Biochemist: The target is a DUF1439 domain-containing protein from Thalassolituus: MKLLTTLCTSSLLLFSLAAQAYEVRLTEQQLQQQLDSQMPLTQSQGMVTLTLSNPKLDLLPSGNRLSLQTNAVIATSIGLQSSGQLTVEGKIRYDKASYSFFIEEPVIRQLDIDGLAPSLQPQLISLAQKALTPALTKQPVYTLSDQDMTEAMARMMLKSLTISDADVVLVMSPF

The starting design is a 65-residue minibinder: QKNNPLFNAIWEIIKYALLATALSIAFYEDAFEEAERRGEGEVDEEEVLKENSEAIERFFKRRRR

Backbone model:
Amino acid sequence: MKLLTTLCTSSLLLFSLAAQAYEVRLTEQQLQQQLDSQMPLTQSQGMVTLTLSNPKLDLLPSGNRLSLQTNAVIATSIGLQSSGQLTVEGKIRYDKASYSFFIEEPVIRQLDIDGLAPSLQPQLISLAQKALTPALTKQPVYTLSDQDMTEAMARMMLKSLTISDADVVLVMSPF
Amino acid sequence: QKNNPLFNAIWEIIKYALLATALSIAFYEDAFEEAERRGEGEVDEEEVLKENSEAIERFFKRRRR
């Protein structure tokens, strides 16, 4: 009787200690290293081939935004190659109810395409910006799976995402 | 790190933002070149916007499975 009561009391205390909230920090350096390891990245869609390289990530705490810069080589349907540099900025949001990550308010900050007439660059940016916003914001970019044990745990634990001190800060709690 | 689902989610966000932006630019550059080649004089912006949105949607659908 006394031993069983003691075991039950100790088990309740252990559960209480395990229920505390904590933070996971993903550093800009860790994320940048992953970007570097995945580049150059080549993708083809239709008659367009795109090669991205030399990526640069900057985590911006104001408004939970990130900035991404990359070199790009674009080969078009008529066989012309353009190369240049682009920078995009966007806000990251985690939605707990849907277990999903979103990009919001995407902005093309910089576009420099070699050989493109300077008078055409603002027009290209404007049209690309018009297409980019709905393409990125209509649906989540990533949804945590309930089929994978590790992701299922994250669905239960992850409460919020912010950017602080050049880190992605993820608040984890069982409640 | 590569097995951390939170790291994987943030990584997918970064890739998605880069690729969607670059594809949007590439599609409009291609549309300008096609219009010039055909001698049409200008790009139908509404049609290119629709085609670009559909292409981006198809491209990123494969990555959400």
């Amino acid at each position: 009787m006394k031993l069983l009561t003691t075991l039950c009391t100790s088990s309740l205390l252990l559960f209480s200690l395990a229920a505390q909230a904590y933070e996971v920090r993903l550093t800009e350096q860790q994320l940048q290293q992953q970007l570097d390891s995945q580049m150059p990245l080549t993708q083809s869609q239709g008659m367009v081939t795109l090669t991205l390289s030399n990526p640069k990530l900057d985590l911006l705490p104001s408004g939970n935004r990130l900035s991404l810069q990359t070199n790009a080589v674009i080969a078009t349907s008529i066989g012309l190659q353009s190369s240049g540099q682009l920078t995009v900025e966007g806000k990251i949001r985690y939605d707990k109810a849907s277990y999903s990550f979103f990009i919001e308010e995407p902005v093309i900050r910089q576009l420099d395409i070699d050989g493109l007439a300077p008078s055409l660059q603002p027009q290209l940016i404007s049209l690309a910006q018009k297409a980019l916003t709905p393409a990125l914001t209509k649906q989540p970019v990533y949804t945590l799976s309930d089929q994978d044990m590790t992701e299922a745990m994250a669905r239960m634990m992850l409460k919020s995402l912010t950017i602080s001190d050049a880190d992605v800060v993820l608040v984890m709690s069982p409640f | 790190q590569k097995n951390n689902p939170l790291f994987n989610a943030i990584w997918e966000i970064i890739k998605y933002a880069l690729l969607a932006t670059a594809l949007s630019i590439a599609f409009y550059e291609d549309a300008f070149e096609e219009a010039e080649r055909r001698g049409e004089g200008e790009v139908d912006e509404e049609e290119v916007l629709k085609e670009n949105s559909e292409a981006i949607e198809r491209f990123f659908k494969r990555r959400r499975r």

How does it sit?

Structural biologist: All structures and binding effects here are computed, not measured. The binder's first helix lies along hydrophobic target strands and helices, and its second adds contacts around target Ala131 and Ala135. Mutations are always in the binder, and the residues they touch are the target's. Each variant is compared with the incumbent, the best design so far.

Biochemist: Ala17 only grazes Leu68, Val88, Ile103 and Leu136. What does A17F do?

Structural biologist: It is predicted to boost binding and is carried forward. The ring engages those residues and reaches Leu66, Glu89, Gly90 and Pro106, probably filling a hydrophobic pocket that alanine leaves empty.

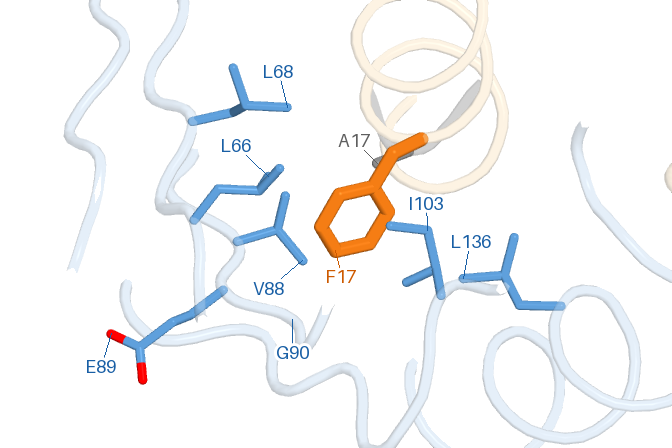
A17F (old side chain gray, new orange) among target residues (blue) including Leu68, Val88, Ile103 and Leu136. In every panel, a dashed line is a polar contact in that particular model; some don't hold up in repeat predictions, and the text doesn't count them.

Biochemist: And F17R, replacing the ring in that pocket?

Structural biologist: Predicted binding is far weaker. No reliable pose emerges, but burying a charge among hydrophobic side chains is a likely cost.

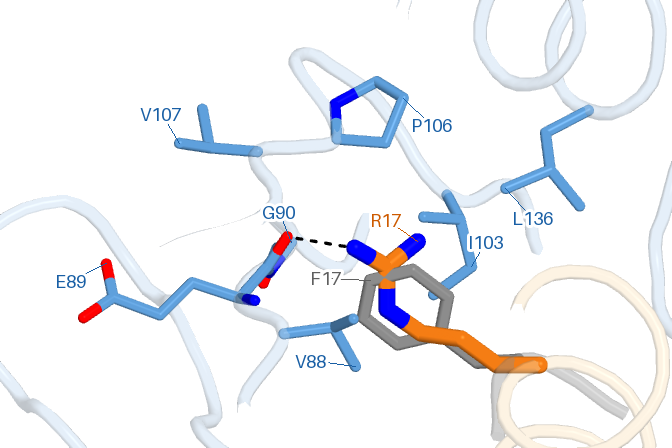
F17R with target Val88, Ile103, Pro106 and Leu136.

Biochemist: Glu33 hydrogen-bonds to Thr76. What about E33Y?

Structural biologist: Predicted affinity is about the same, so glutamate stays. Tyrosine rests against Leu80, perhaps offsetting the lost bond.

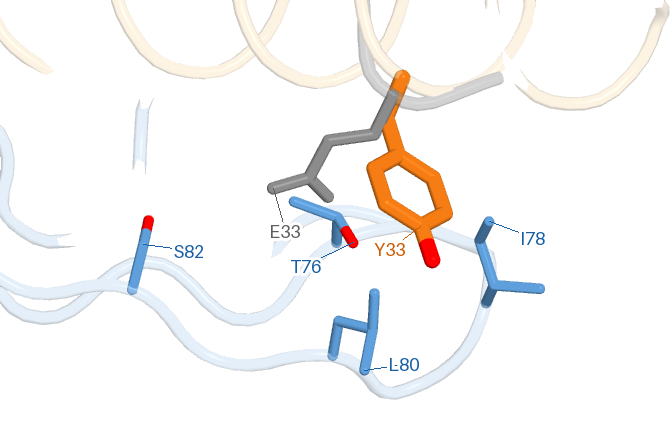
E33Y with target Thr76, Ile78, Leu80 and Ser82.

Biochemist: Tyr28 touches Leu124, Leu127, Ala128 and Ala131. How does Y28L fare?

Structural biologist: The modelled interface improves greatly, making this the incumbent. Leucine keeps all but Ala131, which binder Ile56 picks up. A smaller aliphatic side chain may let the binder settle better against this target helix.

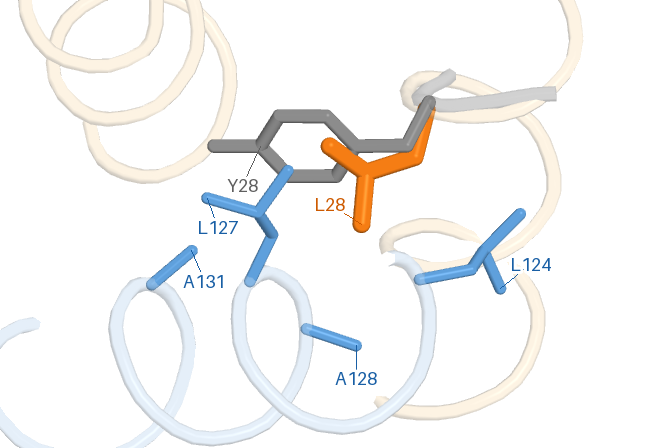
Y28L with target Leu124, Leu127, Ala128 and Ala131.

Biochemist: What of T21V, where threonine meets Val88, Ile108 and Leu132?

Structural biologist: Predicted binding hardly changes, and threonine remains. Valine keeps those neighbors and adds Leu86, so the shared branched shape may matter more than the hydroxyl.

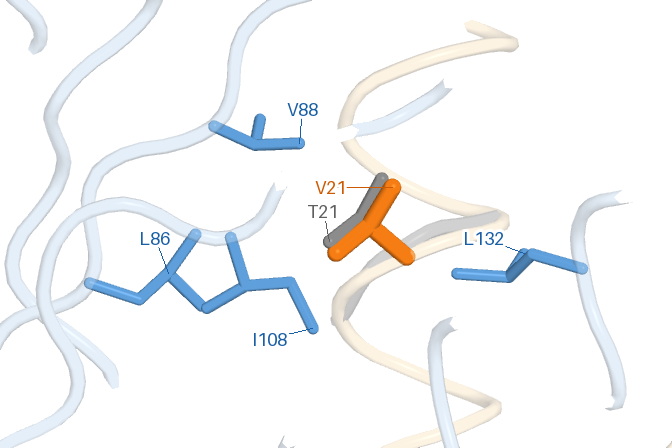
T21V with target Leu86, Val88, Ile108 and Leu132.

Biochemist: Leu23 lies against Gln43 and Leu50. What happens with L23V?

Structural biologist: Predicted affinity decreases. Valine keeps Leu50 but trades Gln43 for Gln45, and binder Arg63 loses hydrogen bonds to the target backbone. Leucine's reach probably helps seat the helix.

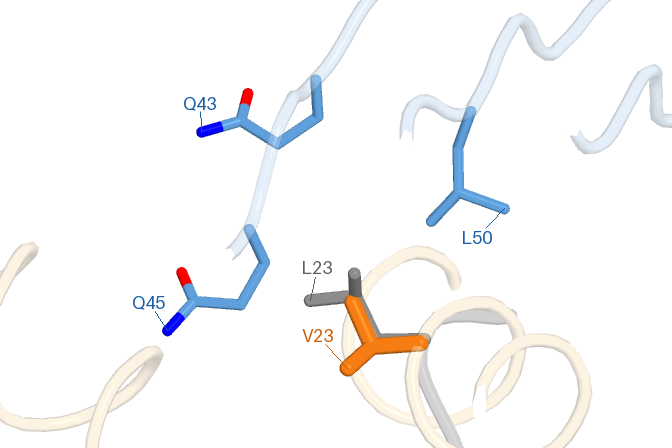
L23V with target Gln43, Gln45 and Leu50.

Biochemist: Take F7S, A22R and R63E together. Phe7 touches Leu26, Gln30, Leu31 and Gln34; Ala22 touches Leu50 and Leu52; Arg63 bonds to the backbone of Pro140 and Val141.

Structural biologist: Predicted affinity is roughly level, so the incumbent stands. Ser7 keeps Leu26 and hydrogen-bonds to Gln34, Arg22 extends to Ala72, Ile74 and Leu86 and bonds to Ser82, and Glu63 has no lasting partner. Gains and losses may cancel.

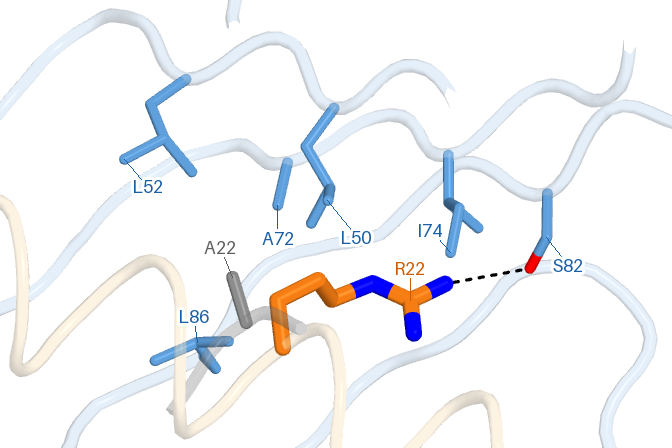
A22R with target Leu50, Ala72, Ile74, Ser82 and Leu86.

Biochemist: Suppose A9T and I10V accompany L23V. Ala9 contacts Tyr142, and Ile10 contacts Leu26, Leu31, Phe101 and Val168.

Structural biologist: That combination is predicted to diminish binding. Thr9 gains Phe101, Val10 loses it, and Val23 only brushes Leu50. L23V is unfavorable alone, so the other mutations need not be responsible.

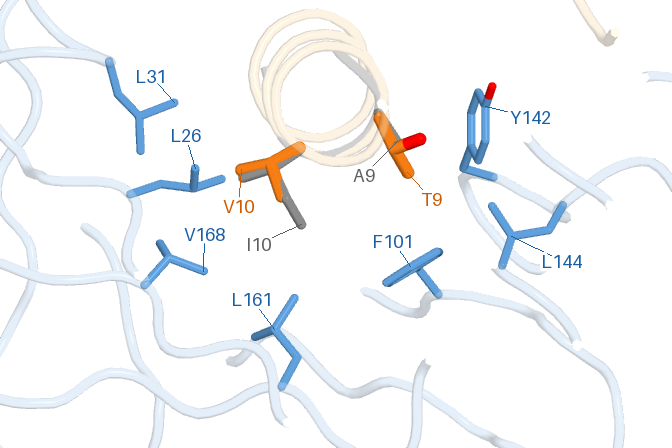
I10V and A9T with target Leu26, Leu31, Phe101, Tyr142 and Val168.

Biochemist: What about Q1D, N4S and L6P? Gln1 has no stable contact, Asn4 skims Val24 and Leu26, and Leu6 meets Ala154, Leu170 and Met172.

Structural biologist: Predicted binding is weaker. Asp1 and Ser4 hold nothing steadily, and Pro6 retains only Leu170. Lost hydrophobic reach could explain it, though no mutation is isolated.

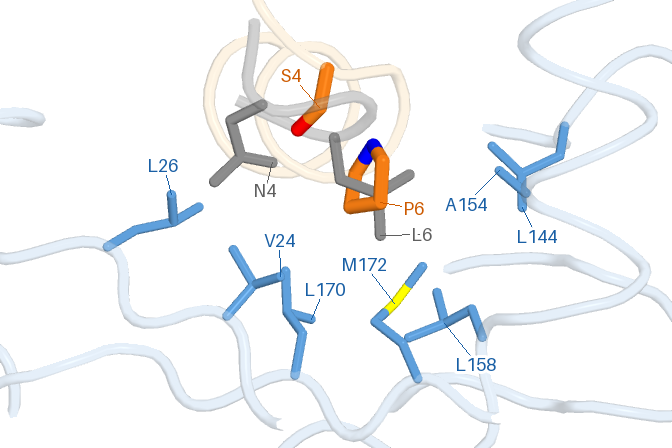
L6P and N4S with target Val24, Leu26, Ala154, Leu170 and Met172.

Biochemist: And A26V, N52M and A55N? Ala26 touches Val48 and Ile74, Asn52 touches Ala131, and Ala55's backbone bonds to Gln45.

Structural biologist: The modelled interface deteriorates sharply. Val26 loses Val48, Met52 keeps Ala131, and Asn55 loses the bond. Either alanine site may lack room, but the effects cannot be separated.

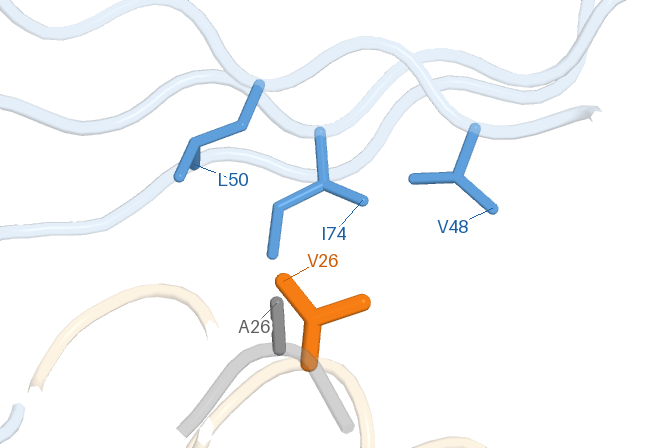
A26V with target Val48, Leu50 and Ile74.

Biochemist: How about N52L alone, at that contact with Ala131?

Structural biologist: Predicted affinity increases, and Leu52 joins the incumbent. It still touches Ala131, whose methyl group plausibly prefers leucine to a polar amide. Elsewhere, binder Arg65 gains a salt bridge to Glu151.

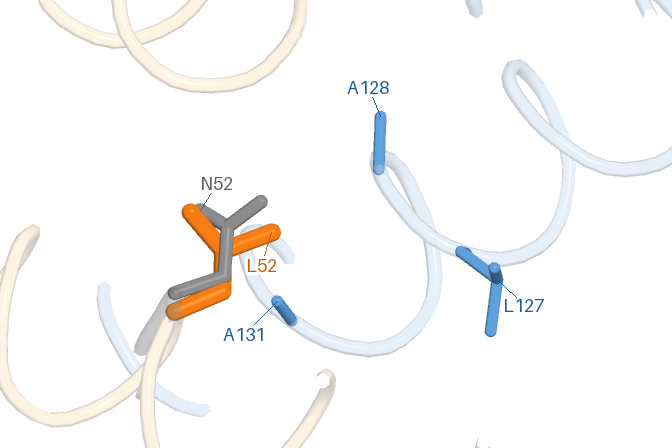
N52L with target Leu127, Ala128 and Ala131.

Biochemist: Leu28 rests on Leu124, Leu127 and Ala128. What does L28W do?

Structural biologist: Predicted affinity is much lower. Tryptophan touches the same residues, but binder Ile25 loses Leu124 and binder Leu23 loses Gln43. Taken with tyrosine's result, this suggests that bulky rings here disturb the neighboring fit.

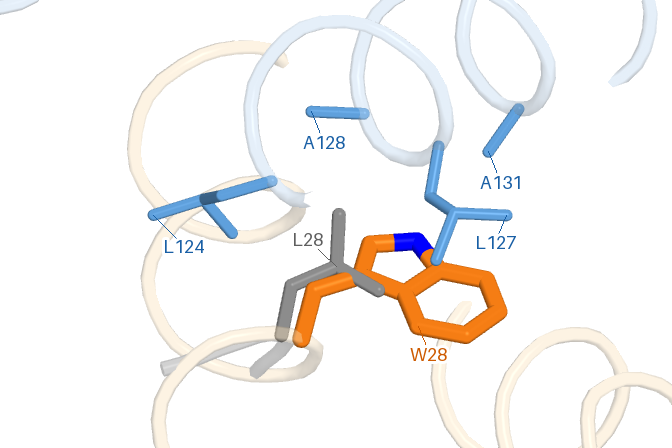
L28W with target Leu124, Leu127, Ala128 and Ala131.

Biochemist: Ile56 meets Ala131, Leu132 and Ala135. Does I56L matter?

Structural biologist: Predicted binding is essentially unchanged, so isoleucine stays. Leucine has the same partners, suggesting either shape fits.

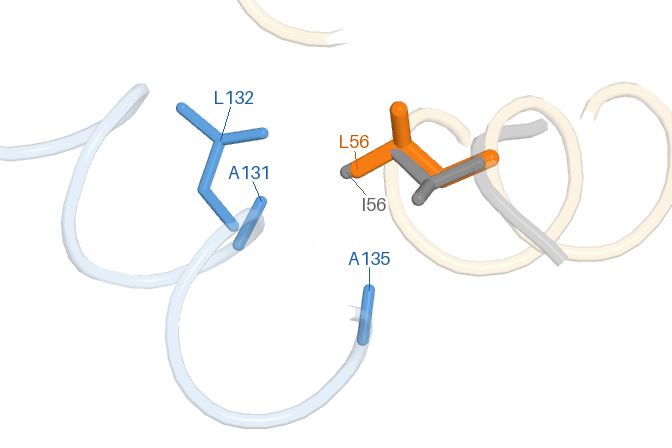
I56L with target Ala131, Leu132 and Ala135.

Biochemist: Consider L19T, A22M and E57N. Leu19 touches Gln43, Ala22 sits against Leu50 and Leu52, and Glu57 grazes Gln139.

Structural biologist: Together they are predicted to diminish binding greatly. Thr19 keeps Gln43, Met22 adds Ala72, Ile74 and Leu86, and Asn57 brushes Ala135. Binder Phe7 and Ile10 lose contacts, so the helix may shift, but the contacts identify no single cause.

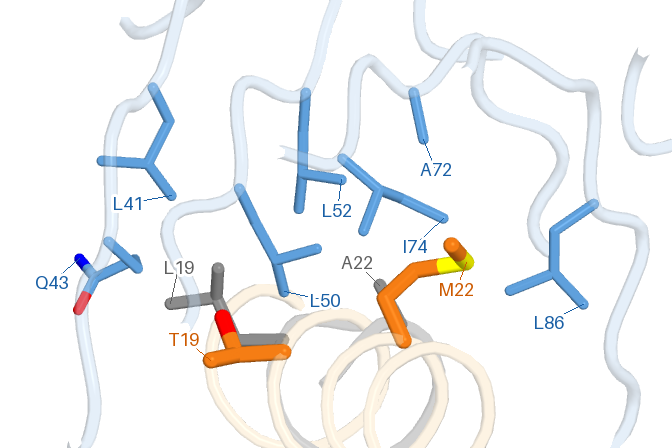
A22M and L19T with target Gln43, Leu50, Leu52, Ile74 and Leu86.

Biochemist: What about D30N, S53F and A55S? Asp30 touches Val48 and Thr76 and hydrogen-bonds to Ser77, Ser53 skims Ala131, and Ala55 has its backbone bond to Gln45.

Structural biologist: Predicted affinity holds about steady, and none is kept. Asn30 loses the Ser77 bonds, Phe53 reaches Pro134 and Ala135, and Ser55 adds a bond to Gln45, possibly an even trade.

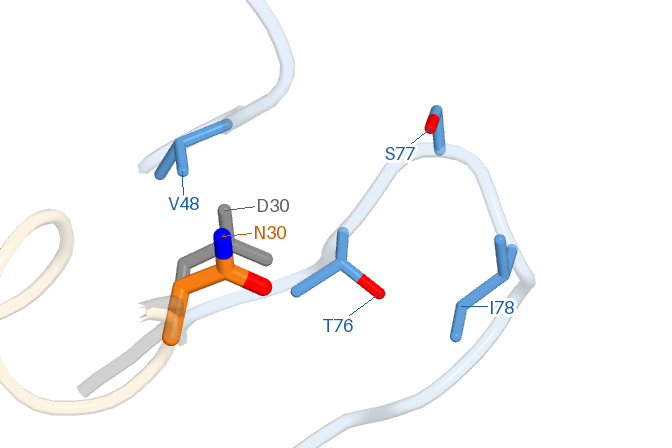
D30N with target Val48, Thr76, Ser77 and Ile78.

Biochemist: Arg65 hydrogen-bonds to Tyr142 and pairs with Glu151. What follows from R65I?

Structural biologist: There is little change in predicted binding, and arginine remains. Isoleucine makes no persistent contact, so that salt bridge at the chain's end probably contributes little.

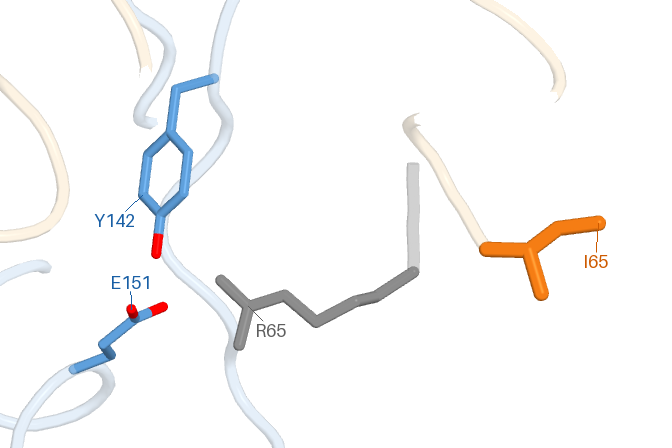
R65I with target Tyr142 and Glu151.

Biochemist: And W11I, Y16T and E29I? Trp11 touches Gln34, Leu35 and Gln38, Tyr16 touches Val141, and Glu29 hydrogen-bonds to Ser82.

Structural biologist: Predicted binding is stronger, and all three are kept. Ile11 trades Gln38 for Leu31, Thr16 retains Val141, and Ile29 meets Ile113, while binder Lys15 now bonds to Gln38. Compact side chains may suit these largely hydrophobic surfaces, but the credit belongs to the set.

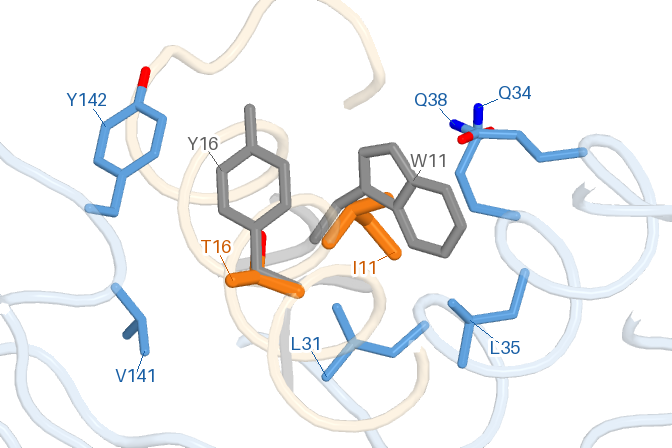
W11I and Y16T with target Leu31, Gln34, Leu35, Gln38 and Val141.

Biochemist: Which design is best overall?

Structural biologist: The one carrying W11I, Y16T, A17F, Y28L, E29I and N52L, whose predicted affinity is far higher than the starting design's: QKNNPLFNAIIEIIKTFLLATALSIAFLIDAFEEAERRGEGEVDEEEVLKELSEAIERFFKRRRR

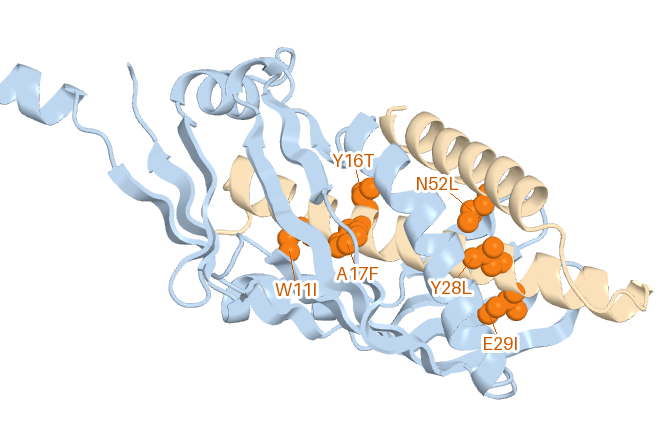
The final complex, with the target pale blue, the binder pale orange and side chains that differ from the start as orange spheres.

Biochemist: So what does this target want from a binder?

Structural biologist: The predictions favor a long hydrophobic helical face, with phenylalanine at binder position 17 to fill the pocket, leucine at 28 against the target helix, and leucine's reach at 23. On the second helix, they favor leucine at 52 and accept leucine or isoleucine at 56. Grouped mutations give less certain support to binder Leu6, Ile11, Thr16, Ile29 and alanine at 26, while the polar contacts at 33 and 65 appear dispensable. The predictions argue against burying arginine at 17, placing large aromatics at 28 and shortening position 23 to valine.